Side-chain changes in a minibinder against an Acinetobacter LprI-like protein

The target is the lysozyme inhibitor LprI-like N-terminal domain-containing protein of Acinetobacter rudis.

Target sequence: MMKILIQSLSLGSLITVSSLLYAAPVANELSKSFHLCTENANGIIEQAACLSNESDLQENRLKRIYTGLQSKLSSEQKEQLVISQQKWMAAKESDSILETIIYDHSQPENLQMKLNEIKRVKARADQLEQYLTITQ

Starting minibinder sequence: QKLEELEKLIKFYMEKPSILRNAYVAVTSEDDDDPDIPELKKIVREEQKKTDKEYKKLLKEFLKLKKEEEES

In silico complex, binder last:
């Protein structure tokens, strides 16, 4: 009778060479005016108004950066930027649909969904701003 | 007062965006082969835009009037 011995192989640790890259943290830092607004907000209506103002700020910021970036790019680079922005907008739409299904639609959770949307817009504006900095 | 009336109006409109979001989710789960579904998506999207614009105006007015009361 032969016994089958199962030997477990221990995986050696891979030594990775760490690059000293500055990974900019995904900061959830919204504007100073938003933080002041929410610090002084009394009740849900004032909180909703703070979010509405920040949404306008970040959407307008994204529009300015996108337009500025387009003005710096060649025609071929512009075409890829347009495609990238269309795909980003589609992903943002899909996330909005997903959150509508996940959240319970209480007013606190409605405000949280608005905040999530603002953060997505801010993150995109930050990303495009980095591209704009490189092209200057 | 104007602030109190505006607050009542805002509370009324706070529910409408949630209703419209649910309507959009319902329409997006339908079969796109029905030729009416693309038009329904468009109608719901336009109503969302109109509602968001009105709600935004009301919220801005509320903050403005609130600041004016605090400064008087």
């Amino acid at each position: 009778m032969m016994k089958i011995l199962i030997q477990s192989l221990s995986l050696g640790s891979l030594i990775t060479v760490s690059s000293l890259l500055y990974a900019a943290p995904v900061a959830n830092e919204l504007s100073k005016s938003f933080h002041l607004c929410t610090e002084n907000a009394n009740g849900i209506i004032e909180q909703a108004a703070c979010l509405s103002n920040e949404s306008d700020l970040q959407e307008n910021r994204l529009k300015r950066i996108y337009t500025g970036l387009q003005s710096k790019l060649s025609s071929e680079q512009k075409e890829q930027l347009v495609i990238s922005q269309q795909k980003w907008m589609a992903a943002k739409e899909s996330d909005s649909i997903l959150e509508t299904i996940i959240y319970d639609h209480s007013q606190p959770e409605n405000l949280q969904m608005k905040l999530n949307e603002i953060k997505r817009v801010k993150a995109r504006a930050d990303q495009l701003e980095q591209y704009l900095t490189i092209t200057q | 007062q104007k602030l109190e009336e505006l607050e009542k109006l805002i509370k009324f409109y706070m529910e409408k965006p949630s209703i419209l979001r649910n309507a959009y989710v319902a329409v997006t789960s339908e079969d796109d082969d029905d030729p009416d579904i693309p038009e329904l998506k468009k109608i719901v999207r336009e109503e969302q835009k109109k509602t968001d614009k009105e709600y935004k105006k009301l919220l801005k007015e509320f903050l403005k009037l609130k600041k004016e009361e605090e400064e008087s």

All structures and binding effects described here are predicted by computation, not measured at the bench.

The first design is Lys11Trp + Lys60Tyr. In the binder's first helix, Lys11 rests against the target's Ile45, and in its second, Lys60 forms a salt bridge with the target's Asp56. The pair is predicted to be tolerated, with no clear gain, so the starting design remains the parent sequence. Trp11 keeps the Ile45 contact, while Tyr60 finds no steady partner. The lost salt bridge may matter little, perhaps because the binder's Lys56 also pairs with that aspartate.

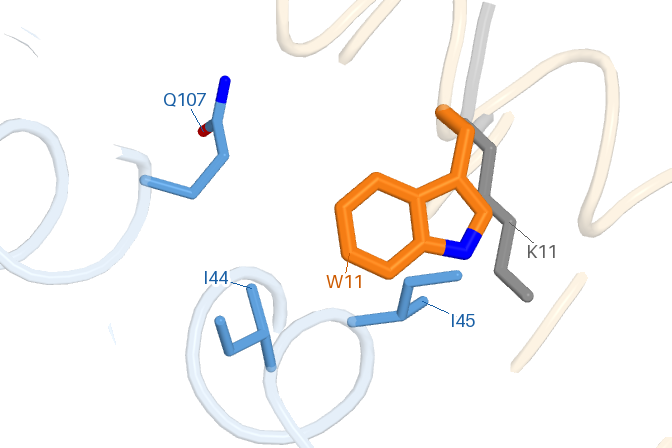
Lys11Trp beside target Ile44, Ile45 and Gln107, with the old side chain in gray, the new one in orange and the target's residues in blue. Dashes in these pictures mark polar contacts in a single prediction; the description keeps to bonds found in a majority of the models.

Lys56Leu + Leu59Ala + Phe62Leu alters the second helix, where these residues meet target Asp56, Ala48 and Ala49, and Ile45 and Glu46, respectively. Expected affinity is about the same, and the parent sequence stays. The binder shifts: Leu56 lies against target Ala48 and Lys114, Ala59 against Ile45, Ala48 and Ala49, and Leu62 against Ile45. New nonpolar contacts may offset the loss of a salt bridge and of some first-helix packing.

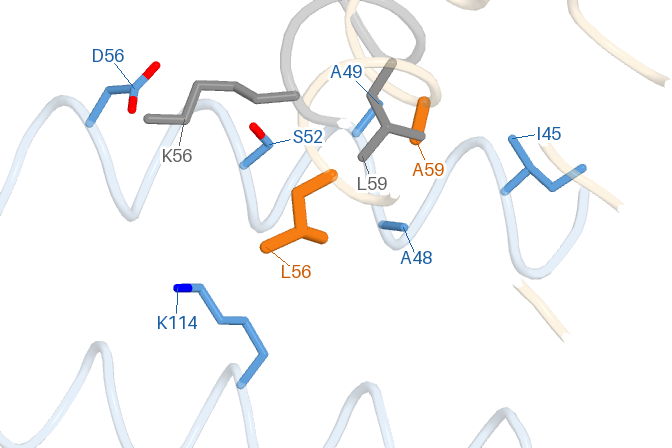
Leu59Ala and Lys56Leu with target Ile45, Ala48, Ala49, Ser52, Asp56 and Lys114.

Leu59Asn + Phe62Leu again replaces the leucine over the target's Ala48 and Ala49 and the ring over its Ile45 and Glu46. This design is predicted to weaken binding and is dropped. No reliable binding arrangement emerges. Since Leu62 appeared in a tolerated design, suspicion falls on Asn59, whose polar amide would find nothing to hydrogen-bond with among the alanine methyl groups.

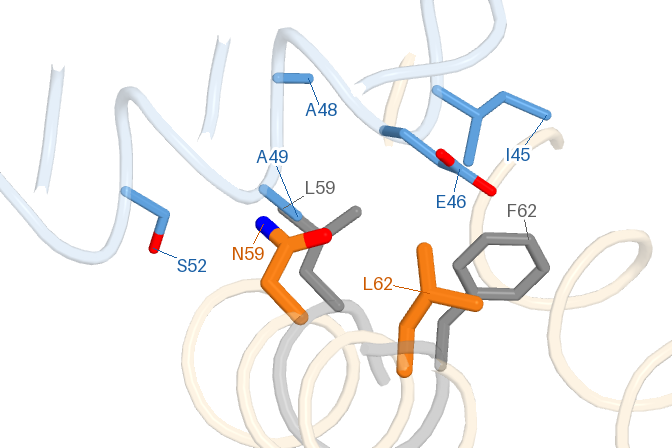
Leu59Asn and Phe62Leu with target Ile45, Glu46, Ala48, Ala49 and Ser52.

Leu9Lys + Arg21Ala changes the first helix, where Leu9 has no lasting target contact and Arg21 hydrogen-bonds to the target's Asn110. The design is expected to enhance affinity and becomes the parent sequence. Lys9 stays off the interface, while Ala21 touches target His105. The binder's Ser18 now bonds to Asn110 and the His105 backbone, and its Tyr24 reaches Thr100, although a few other contacts lapse. Removing the long arginine may let the helix settle closer, but neither change is tested alone.

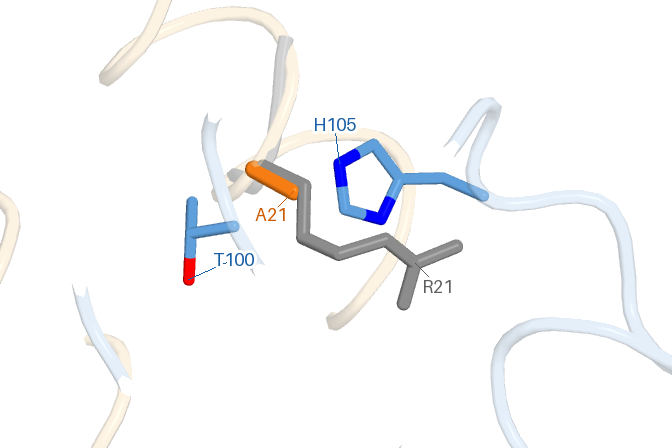
Arg21Ala with target Thr100 and His105, the old binder laid onto the new pose.

Ser18Tyr + Ala21Asp replaces the serine bonded to target His105 and Asn110 and the alanine touching His105. The combination is predicted to be damaging and is not kept. Tyr18 leans on His105 without the serine's hydrogen bonds, Asp21 only grazes Thr100, and the binder's Tyr24 loses its hold on Thr100 and Ile101. A bulky ring, an unpaired charge or both probably fit poorly where the helix runs close to the target.

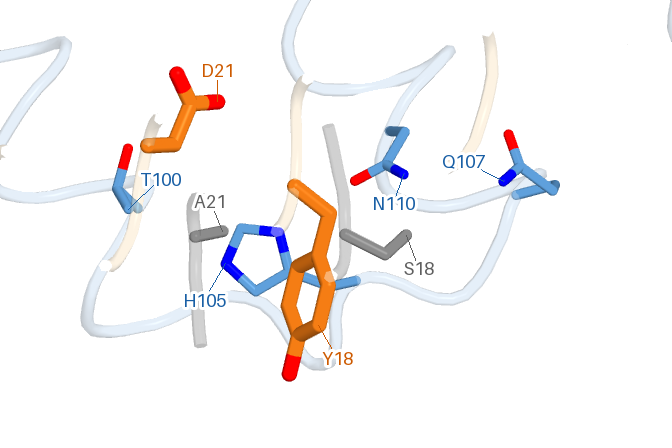
Ser18Tyr and Ala21Asp with target Thr100, His105, Gln107 and Asn110.

In Asn22Gln + Lys41His, the old asparagine only brushes the target's His105, and the lysine, in the second helix, has no steady partner. These changes are predicted to strengthen binding, and both pass into the parent sequence. Gln22 lies against target Thr100 and hydrogen-bonds to its backbone and to His105, while His41 bonds to Glu93. The binder shifts, bringing its Met14 against target Leu111 and trading the hydrogen bonds of its Ser18 for contact with Thr100. Glutamine's extra methylene plausibly gives the amide the reach it needs, though His41 may share the credit.

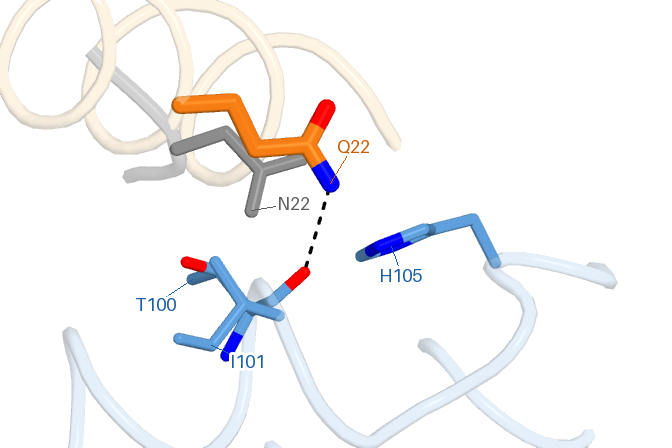
Asn22Gln with target Thr100, Ile101 and His105, the old binder laid onto the new pose.

Glu7Lys + Ile10Pro + Arg45Leu replaces first-helix residues that touch the target's Ile45, along with a second-helix arginine paired with its Glu93. A large loss of affinity is expected, and the parent sequence stands. The binder no longer has a dependable modelled position. Proline lacks a backbone amide hydrogen and probably disrupts the helix, and leucine cannot form a salt bridge, but these effects cannot be separated from each other or from the charge reversal at position 7.

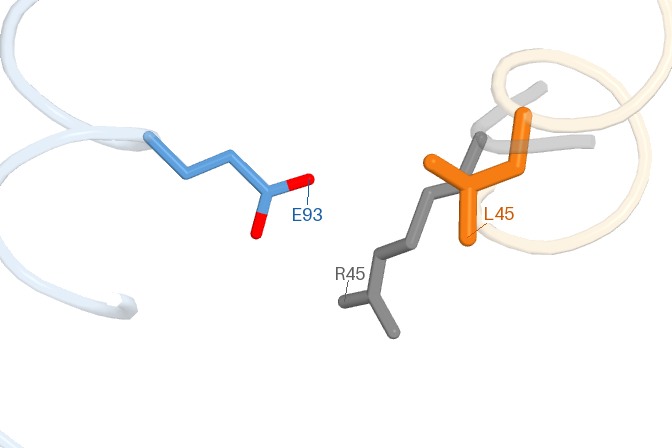
Arg45Leu with target Glu93, the variant laid onto the earlier design's pose.

Next comes Lys11Tyr + Tyr24Leu + Asp32Pro. Lys11 now touches the target's Gln107 and makes a backbone hydrogen bond with it, while Tyr24 and the loop residue Asp32 have no steady contacts. The set is predicted to be advantageous and becomes the parent sequence. Tyr11 spreads across target Ile44, Ile45 and Gln107, Leu24 skims Ile97, and Pro32 stays clear. The binder's Met14 gains contact with Asn110 and its Val25 with Ile101, while its His41 loses the bond to Glu93. An aromatic ring covering the isoleucines is a plausible source of the gain, although tyrosine is not tested alone and tryptophan here brought no clear benefit in an earlier setting.

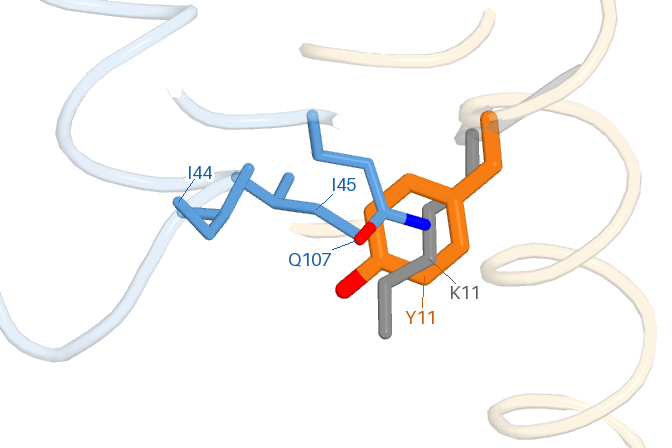
Lys11Tyr with target Ile44, Ile45 and Gln107.

Gln22Lys + Asp36Val + Leu65Val replaces the glutamine bonded to target Thr100 and His105, plus second-helix residues that lie off the interface. Predicted binding is essentially unchanged, and the parent sequence is retained. Lys22 still touches Thr100 and bonds to His105, but the bond to the Thr100 backbone is gone, and neither valine engages the target. A long side chain with a hydrogen-bond donor seems to cover much of glutamine's role.

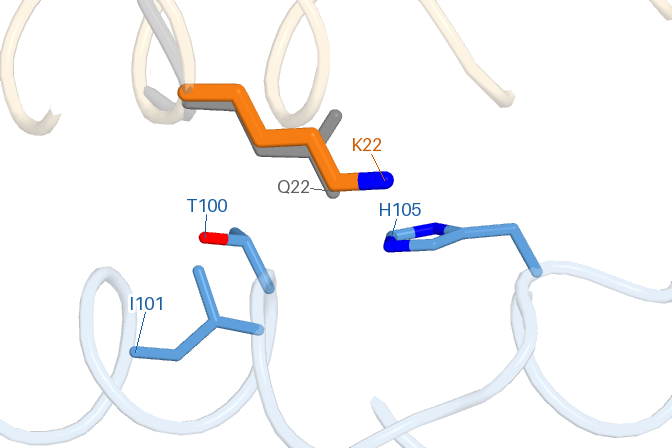
Gln22Lys with target Thr100, Ile101 and His105.

Ile10Val + Gln22Lys combines the same change at the target's Thr100 and His105 with shortening of the isoleucine that touches its Ile45. This too is predicted to be tolerated, without displacing the parent sequence. Val10 still reaches Ile45, and Lys22 holds His105 but not Thr100. Position 10 can apparently spare a carbon while it remains nonpolar.

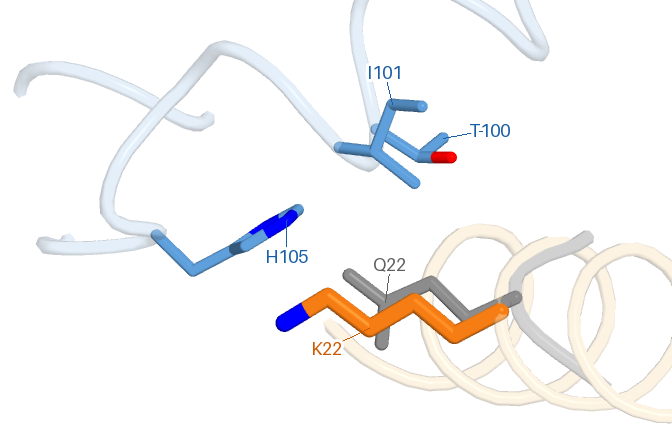
Gln22Lys shown against the target's Thr100, Ile101 and His105.

In Met14Phe + Gln22Lys, the glutamine at target Thr100 and His105 is replaced together with the first-helix methionine that sits among Ile44, Asn110 and Leu111. The design is predicted to weaken binding sharply and is set aside. Phe14 touches Asn110 and Leu111 but misses Ile44, Lys22 holds only His105, and the binder's Ser18 leaves Thr100. Because Lys22 was tolerated twice, phenylalanine is the likely cause: a rigid ring may not follow a recess that flexible methionine can fill.

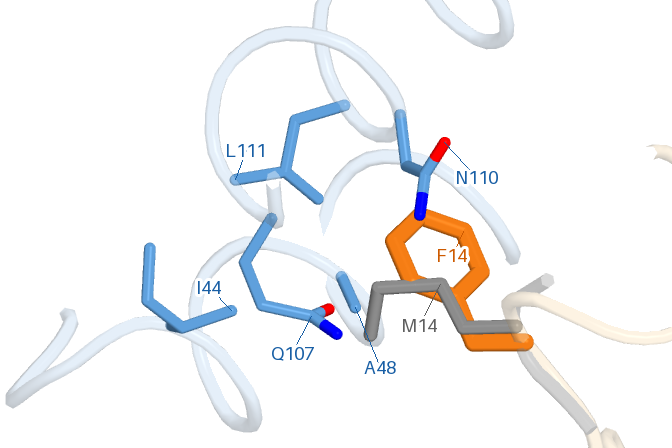
Met14Phe with target Ile44, Ala48, Gln107, Asn110 and Leu111.

Met14Phe + Arg45Lys replaces that methionine, at target Ile44, Asn110 and Leu111, and the arginine paired with target Glu93. The changes are expected to reduce affinity greatly, so neither is kept. Lys45 preserves the salt bridge, and the binder's Glu15 and His41 gain hydrogen bonds to Gln107 and Glu93. Phe14 again misses Ile44, and the added polar contacts apparently cannot make up for its fit.

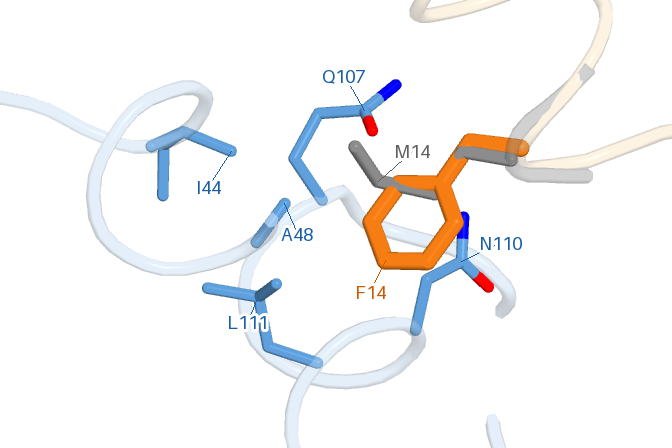
Met14Phe among the target's Ile44, Ala48, Gln107, Asn110 and Leu111.

Met14Phe + Phe62His changes the same methionine and the second-helix ring that rests on the target's Ile45. The prediction is strongly damaging, leaving the parent sequence in place. His62 keeps the Ile45 contact, but the binder's Lys66 loses its salt bridge to target Glu46, and Phe14 still fails to reach Ile44. Histidine may add to the harm, yet similar losses with different partner changes point to Phe14.

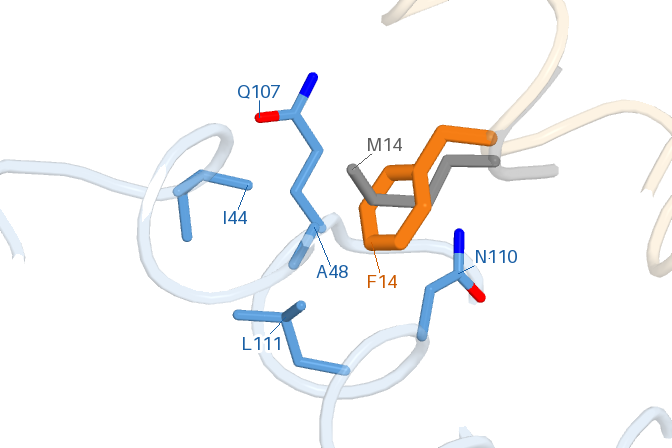
Met14Phe beside target Ile44, Ala48, Gln107, Asn110 and Leu111.

Ile10Phe + Met14Tyr puts rings in place of the isoleucine on target Ile45 and the methionine at Ile44, Asn110 and Leu111. Much lower affinity is expected, and the design is not carried forward. Phe10 touches target Ile44, Ile45 and Ala48. Tyr14 keeps methionine's partners, adds Gln107 and Lys114, and hydrogen-bonds to the target backbone. These richer contacts do not explain the outcome. The rings may displace their neighbors, since the binder's Tyr11 loses Ile45 and its Gln22 loses the bond to Thr100.

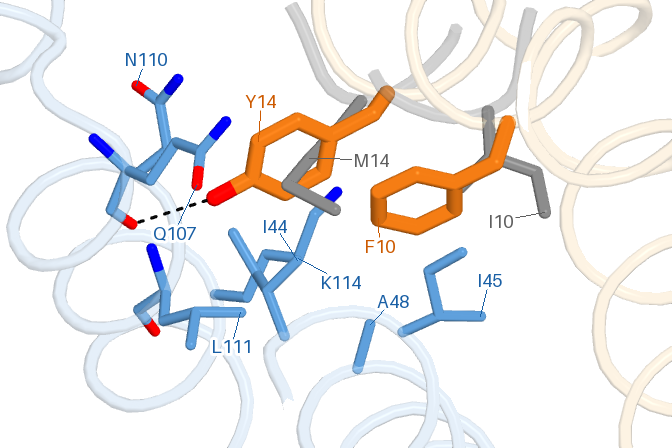
Met14Tyr and Ile10Phe with target Ile44, Ile45, Ala48, Gln107, Asn110, Leu111 and Lys114.

Tyr11Met + Met14Thr replaces the tyrosine over target Ile44, Ile45 and Gln107 and the methionine at Ile44, Asn110 and Leu111. Binding is predicted to weaken greatly, and the parent sequence holds. Met11 keeps the tyrosine's partners, whereas Thr14 gives up all of methionine's and only hydrogen-bonds to Gln107. Short, polar threonine probably leaves the recess unfilled, though losing the ring at position 11 may also count.

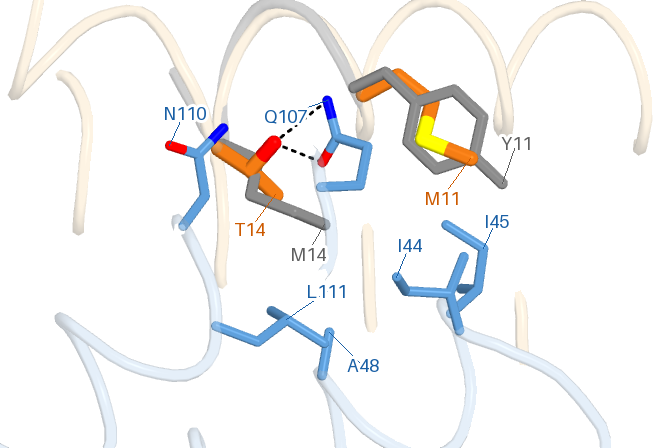
Tyr11Met and Met14Thr with target Ile44, Ile45, Ala48, Gln107, Asn110 and Leu111.

Met14Phe + Gln22Lys + Arg45Lys alters the binder's contacts with target Ile44, Asn110 and Leu111, with Thr100 and His105, and with Glu93. This combination is predicted to be severely damaging and is discarded. The lysines retain the bonds to His105 and Glu93, but Phe14 once more lacks contact with Ile44. Its poor fit remains the simplest explanation.

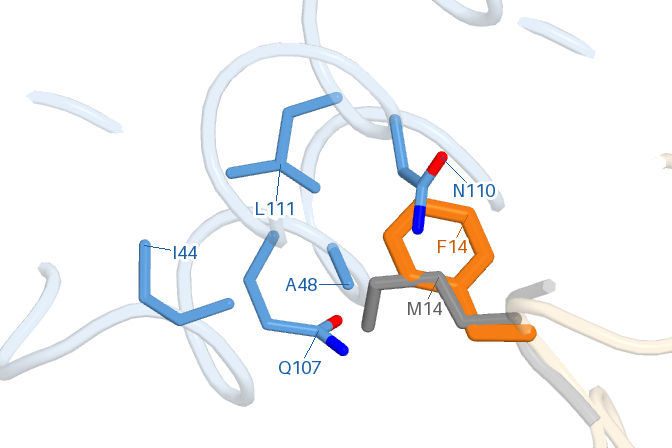
Met14Phe with the target's Ile44, Ala48, Gln107, Asn110 and Leu111.

The best design overall carries Leu9Lys + Lys11Tyr + Arg21Ala + Asn22Gln + Tyr24Leu + Asp32Pro + Lys41His. It is predicted to bind far more strongly than the starting design, and its interface is modelled with confidence.

Final minibinder sequence: QKLEELEKKIYFYMEKPSILAQALVAVTSEDPDDPDIPELHKIVREEQKKTDKEYKKLLKEFLKLKKEEEES

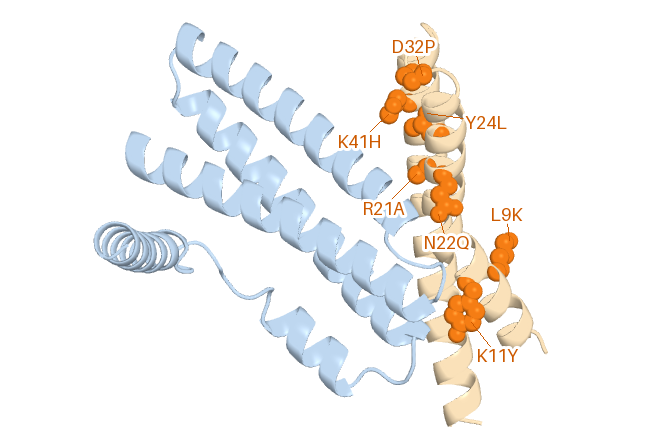
The whole final complex, with the target in pale blue, the binder in pale orange and the side chains that differ from the start as orange spheres.

The predictions favor a binder that covers the target's Ile44, Ile45, Ala48 and Leu111 with well-fitted, largely nonpolar side chains. Methionine at binder position 14 appears central, since every design with phenylalanine, tyrosine or threonine there is expected to lose much affinity. Around it, the favored residues are tyrosine at 11, isoleucine or valine at 10, and nonpolar side chains at 59 and 62.

Near the target's Thr100, Ile101 and His105, the predictions favor small residues at binder positions 18 and 21, a long hydrogen-bond donor such as glutamine or lysine at 22, and the retained Val25. The binder's Arg45, Lys56 and Lys66 pair with the target's Glu93, Asp56 and Glu46, although the bridge to Asp56 seems replaceable. The changes to avoid, mostly inferred from combined designs, are proline within the first helix, a polar amide against the target's alanines, a ring at 18 together with an acid at 21, and rings at 14, even when they add contacts.